# Designing a minibinder around a nucleotidyltransferase's phenylalanine

A phenylalanine sits on a helix of a Synechococcales nucleotidyltransferase, with a tyrosine, a leucine and several acidic residues nearby. This patch is the site for a 63-residue helical minibinder. All structures and binding outcomes here are computer predictions, not measurements.

Target sequence: MPGSSLIPAAGVAPVAHRSDVLDRLTTDASTLRGMGLARCAVFGSFARDQAIHPESDVDLLVSFQPGRKDFDAYLELVDHLETILARRVDLVTTEGLSRHLAASVLAEALDVALGA

Starting binder: MSEEEVKEAREIFYELSEEVGAPLDKAFVERFLRGIANYEEISKDPKARRIYRIVMRRFRKRR

The predicted pose of the binder on its target:
């Protein structure tokens, strides 16, 4: 096999369970940090590991490193995450949590180890 | 989309813009807001299409 086959992006099966999401994000931690990510957590159906169906989005709560957040970085991160998880991603930043939703999201959020 | 749905989608775009915190070009914003009501203005700009997809996914989740 050529050495360039270490990251099989195309044809990857969609994540189906909480552990799939956590494992893929943990495996990709150095890339995610390189894209400016400081924190990443899973919430919603994948965090609860319940009511997951073929159309379910993966809900992710993220923070960017200082000075690394802009629309281009945000959009590139969404595209990258959708590629590695093989599902649509709903990417919410900590700055974007509405005050009426924040408690429920934070209560269920499962942090991904980005190499801390 | 109804007038109320367009208004909701525009509100979601403003929320997303505030969330990201970095300004988008003023002409882009004006074009994007018109494009929520008239997709033809969005369909030709890859960045606008990516943002529109995010906005509309959030819009559908609120229903």
């Amino acid at each position: 096999m050529p050495g360039s086959s270490l990251i099989p992006a195309a044809g990857v099966a969609p994540v189906a369970h909480r552990s799939d999401v956590l494992d893929r994000l943990t495996t990709d931690a150095s890339t995610l940090r390189g894209m400016g990510l400081a924190r990443c957590a899973v919430f919603g159906s994948f965090a609860r590991d319940q009511a997951i169906h073929p159309e379910s989005d993966v809900d992710l709560l993220v923070s960017f490193q200082p000075g690394r957040k802009d629309f281009d970085a945000y959009l590139e991160l969404v595209d990258h995450l959708e590629t590695i998880l093989a599902r649509r991603v709903d990417l919410v930043t900590t700055e974007g949590l509405s005050r009426h939703l924040a408690a429920s999201v934070l209560a269920e959020a499962l942090d991904v180890a980005l190499g801390a | 989309m109804s007038e109320e749905e367009v208004k909701e989608a525009r509100e979601i775009f403003y929320e997303l813009s505030e969330e990201v915190g970095a300004p988008l070009d003023k002409a882009f914003v004006e074009r994007f807001l018109r494009g929520i009501a008239n997709y033809e203005e969005i369909s030709k700009d890859p960045k606008a299409r990516r943002i529109y997809r995010i906005v509309m996914r959030r819009f559908r989740k609120r229903r």

Each variant is built on the reference, the best design so far, and compared with it. Substitutions are always in the binder.

## Leu16→Trp, Val20→Thr and Arg50→Lys

Problem: In the binder's first helix, Leu16 and Val20 touch target Phe71 and Tyr74. In its fourth, Arg50 contacts target Leu75 and Asp79. What does replacing all three do?

Solution: The variant is predicted to bind far worse. Trp16 reaches Leu75, but Thr20 keeps only Tyr74, and binder Ser17 and Leu24 leave Phe71. Disrupted packing around that ring may be responsible.

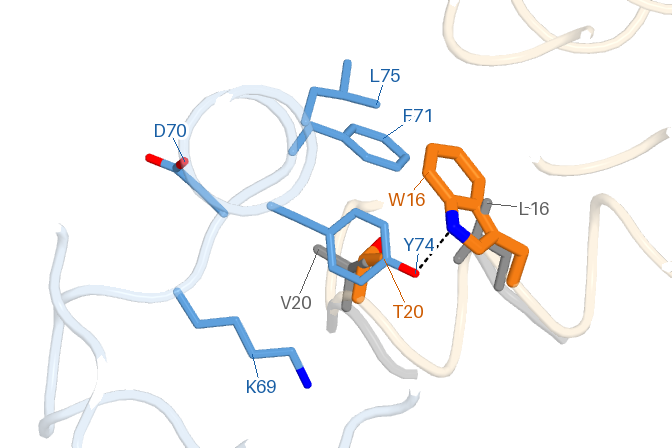
Val20→Thr and Leu16→Trp by target Phe71 and Tyr74, with old side chains gray, new ones orange and target residues blue. Dashes in these pictures mark polar contacts in a single prediction; the text follows the consensus of the predictions, so the two can differ.

## Val20→Ile

Problem: Val20 lies against target Asp70, Phe71 and Tyr74 and makes a backbone hydrogen bond to Lys69. How does an extra carbon fare?

Solution: It is predicted to improve binding, and Ile20 enters the reference. The partners are unchanged, so isoleucine probably just fills the space better.

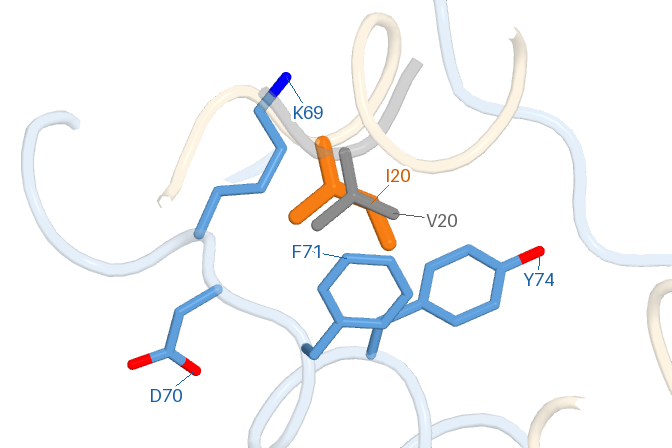
Val20→Ile beside target Lys69, Asp70, Phe71 and Tyr74.

## Ser17→Ile

Problem: Ser17, in the first helix, touches target Phe71. Does a hydrophobic side chain matter here?

Solution: The variant ranks about level, so the reference stands. Ile17 meets the same ring, with no evident benefit.

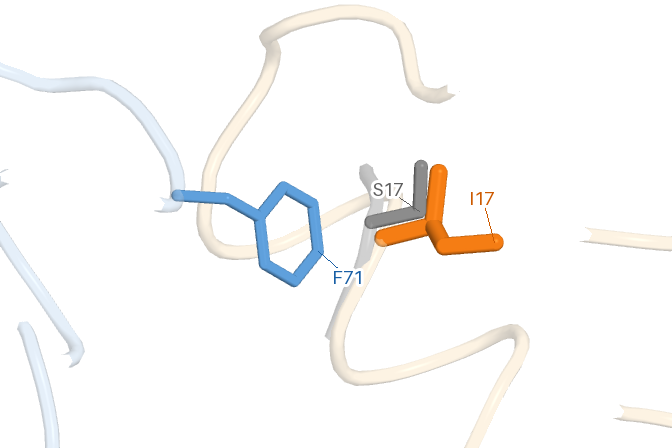
Ser17→Ile beside target Phe71.

## Glu15→Met, Leu16→Met and Ile20→Met

Problem: Glu15 only grazes target Arg99 and His100, while Leu16 and Ile20 contact Phe71 and Tyr74. What happens with methionine at each?

Solution: The variant ranks far lower, and its placement on the target is uncertain. Flexible methionines may fit the aromatic rings less snugly than branched side chains.

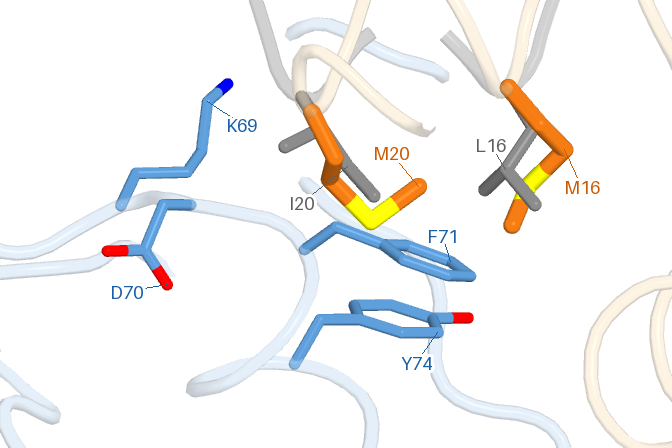
Ile20→Met and Leu16→Met near target Phe71 and Tyr74.

## Glu19→Asp and Arg58→Trp

Problem: Glu19, in the first helix, hydrogen-bonds to target Lys69 and Thr93. Arg58, in the fourth, bonds to Tyr74 and the Leu91 backbone. How do a shorter acid and a large ring fare?

Solution: Together they are predicted to impair binding severely, and no reliable arrangement emerges. Either could disrupt those hydrogen bonds.

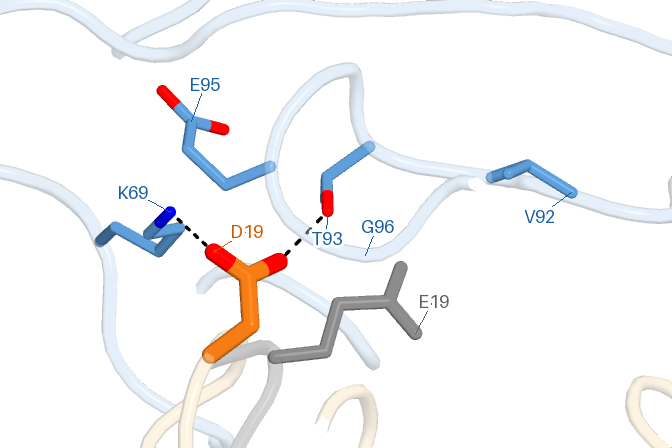
Glu19→Asp near target Lys69, Thr93 and Gly96.

## Ile54→Val

Problem: Ile54, in the fourth helix, rests on target Tyr74. What does removing a carbon do?

Solution: Predicted binding is essentially unchanged, as is the reference. Val54 still reaches Tyr74, suggesting that the carbon is dispensable.

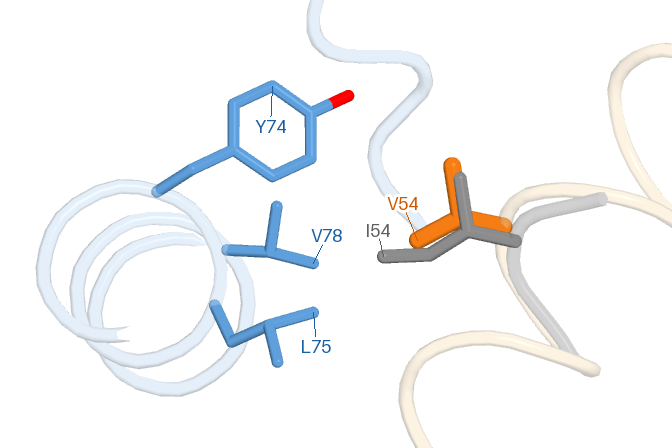
Ile54→Val near target Tyr74, Leu75 and Val78.

## Ser17→Ile, Arg53→Lys and Ile54→Val

Problem: Ser17 touches target Phe71 and Ile54 touches Tyr74. Arg53, near target acids in the starting design, has no consistent partner in this reference. What does the combination do?

Solution: It is predicted to bind better, and all three substitutions are kept. Lys53 forms salt bridges with target Asp79 and Glu82. Since the other two were neutral individually, lysine is a plausible contributor, though it is not tested alone.

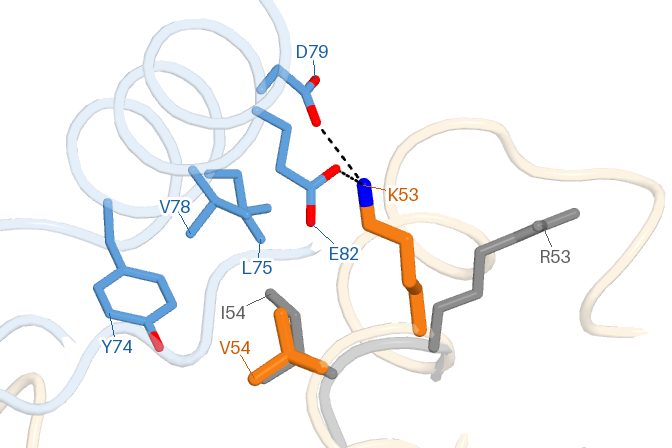
Arg53→Lys and Ile54→Val near target Tyr74, Asp79 and Glu82.

## Leu24→Phe

Problem: Leu24 reaches target Phe71 from a binder loop. How does ring against ring compare?

Solution: The variant ranks far lower. Phe24 still touches Phe71, but binder Leu16 loses Tyr74 and Ile20 loses its backbone bond to Lys69. The bulkier ring may displace the first helix.

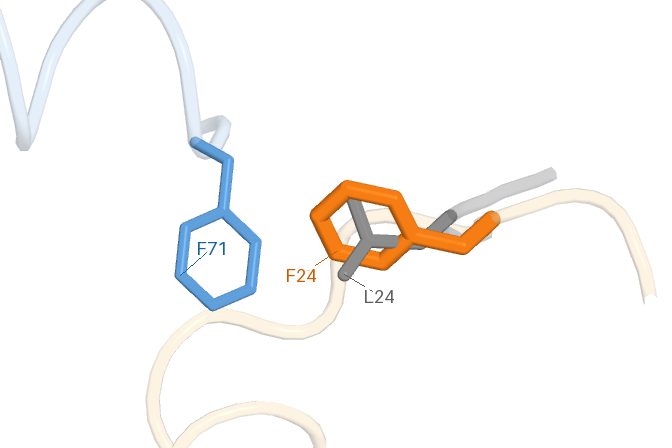
Leu24→Phe beside target Phe71.

## Ala22→Ser and Arg63→Gln

Problem: Ala22, in the same loop, touches target Asp70, while the terminal Arg63 has no lasting contact. What follows from changing both?

Solution: The pair is predicted to improve binding and joins the reference. Ser22 adds a hydrogen bond to the Phe71 backbone, and binder Lys61 gains a salt bridge with target Asp57. Gln63 remains unengaged. The serine's bond is an attractive explanation, but the two effects are not separated.

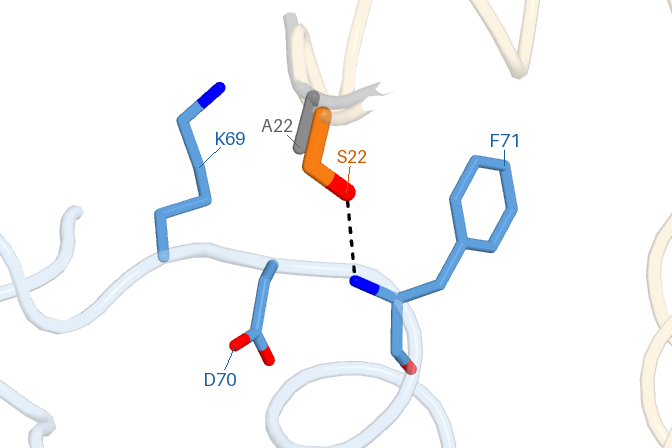
Ala22→Ser beside target Lys69, Asp70 and Phe71.

## Glu19→Asp, Leu24→Ile and Arg57→Leu

Problem: Glu19 bonds to target Thr93, and Leu24 touches Phe71. Arg57, in the fourth helix, pairs with Glu82 and bonds to the Val89 backbone, close to the target's like-charged Arg88. How does this trio fare?

Solution: It is predicted to bind worse. Ile24 keeps Phe71, but Asp19 loses Thr93, and Leu57 trades its polar bonds for packing against target Asp57, Arg88 and Asp90. Those lost bonds may outweigh any relief from repulsion.

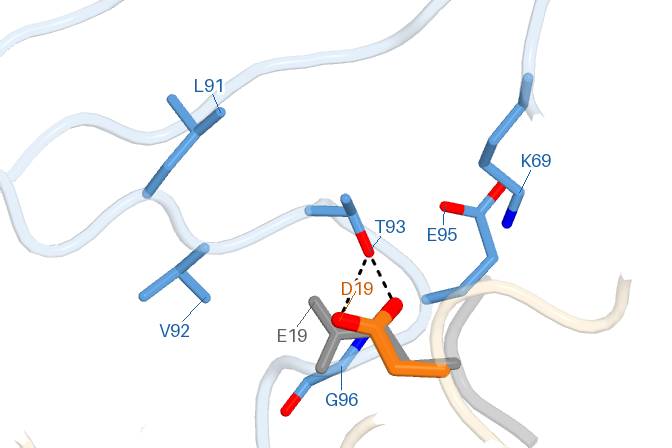
Glu19→Asp near target Lys69, Thr93 and Gly96.

## Ile20→Val and Ser22→Ala

Problem: Ile20 contacts target Phe71 and Tyr74, and Ser22 bonds to the Phe71 backbone. What does restoring the starting residues do?

Solution: The variant ranks lower. Val20 keeps the same partners with less bulk, and Ala22 lacks the hydrogen bond, consistent with the earlier gains.

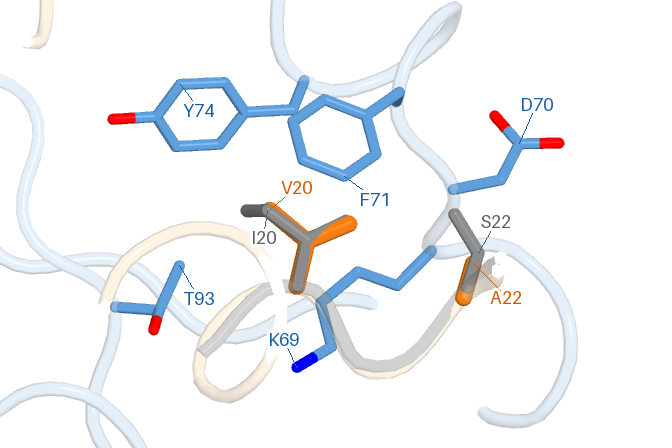
Ile20→Val and Ser22→Ala near target Asp70, Phe71 and Tyr74.

## Ile51→Tyr

Problem: Ile51, in the fourth helix, sits against target Phe71 and Leu75. What does an aromatic side chain do here?

Solution: It is predicted to impair binding greatly. Tyr51 keeps both partners, but binder Lys47 loses Asp72 and Leu75. The ring may be too large, pushing that end of the helix away.

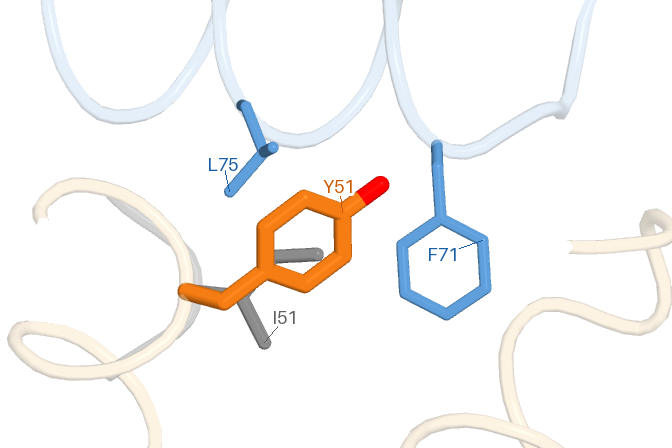
Ile51→Tyr beside target Phe71 and Leu75.

## Arg57→Pro

Problem: Arg57 links the fourth helix to target Glu82 and Val89. How does proline compare?

Solution: The variant is predicted to bind much worse. Pro57 merely brushes target Asp57, and binder Arg50 and Lys61 each lose a salt bridge, although Arg58 gains one. Proline cannot make arginine's bonds and probably distorts the helix too.

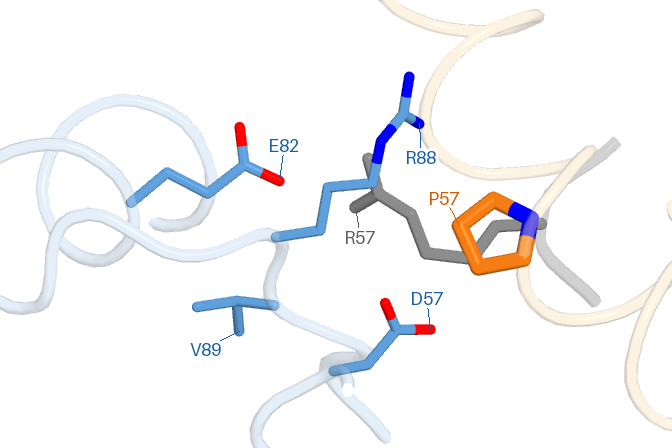
Arg57→Pro near target Asp57, Glu82, Arg88 and Val89.

## Ile51→Ser and Arg58→Trp

Problem: Ile51 touches target Phe71 and Leu75, while Arg58 bonds to Tyr74 and Leu91. What happens when one shrinks and the other becomes aromatic?

Solution: The variant ranks far lower, with no dependable position on the target. Lost packing, lost hydrogen bonds or both could explain it. Trp58 again appears in a steep drop, but never alone.

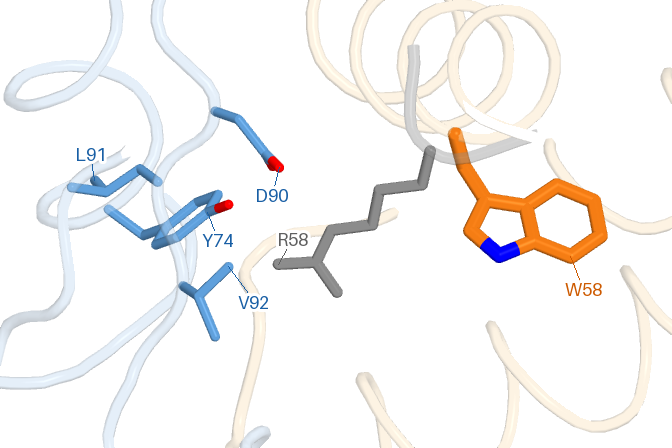
Arg58→Trp near target Tyr74, Asp90 and Leu91, with the variant overlaid on the earlier design's pose.

## Glu19→Asp and Ile20→Ala

Problem: Glu19 bonds to target Lys69 and Thr93, and Ile20 spans Lys69, Asp70, Phe71 and Tyr74. What does shortening both do?

Solution: The pair is predicted to impair binding sharply. Asp19 keeps a bond to Thr93 and gains a salt bridge with Lys69, but approaches the like-charged Glu95. Ala20 retains only Phe71. Lost packing is a likely cause, though aspartate may contribute.

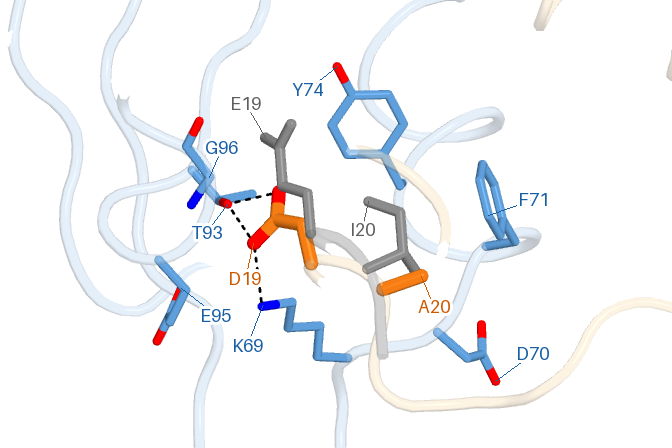
Glu19→Asp and Ile20→Ala near target Lys69, Phe71, Thr93 and Glu95.

## Lys53→Glu

Problem: Lys53 pairs with target Asp79 and Glu82. What does reversing its charge do?

Solution: The variant is predicted to bind worse. Glu53 loses both salt bridges and only skims Arg88, suggesting that this acidic patch prefers a positive partner.

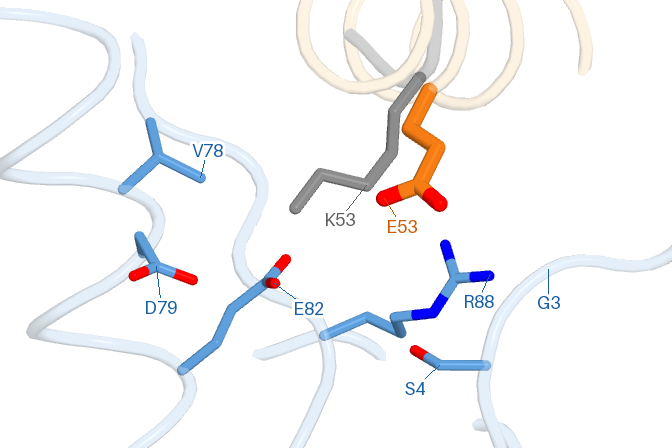
Lys53→Glu near target Asp79, Glu82 and Arg88.

## What this target wants

The best design carries Ser17→Ile, Val20→Ile, Ala22→Ser, Arg53→Lys, Ile54→Val and Arg63→Gln. It is predicted to bind far better than the start, with a confidently modelled interface.

Final binder: MSEEEVKEAREIFYELIEEIGSPLDKAFVERFLRGIANYEEISKDPKARRIYKVVMRRFRKRQ

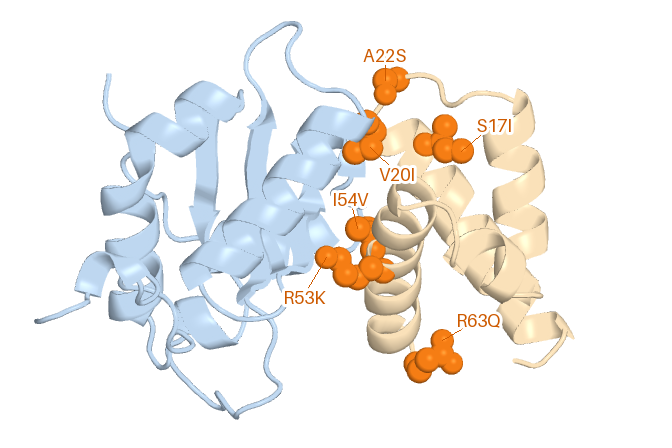
The final complex, with the target pale blue, the binder pale orange and side chains that differ from the start as orange spheres.

The predictions favor medium-sized, branched hydrophobic side chains around target Phe71, Tyr74 and Leu75: binder Leu16, Ile20, Leu24 and Ile51. Position 17 tolerates serine or isoleucine, and position 54 isoleucine or valine.

Around that core, the favored designs use Glu19 to reach target Thr93, Ser22 for the Phe71 backbone, and Arg58 for Tyr74 and Leu91. Positive side chains at binder positions 47, 50, 53, 57 and 61 meet the target's acids.

The predictions argue against Phe24, Tyr51, Pro57 and Glu53, each unfavorable alone. Asp19, Trp58 and replacements for Leu16 or Ile20 also deserve caution, though their evidence comes only from combined substitutions.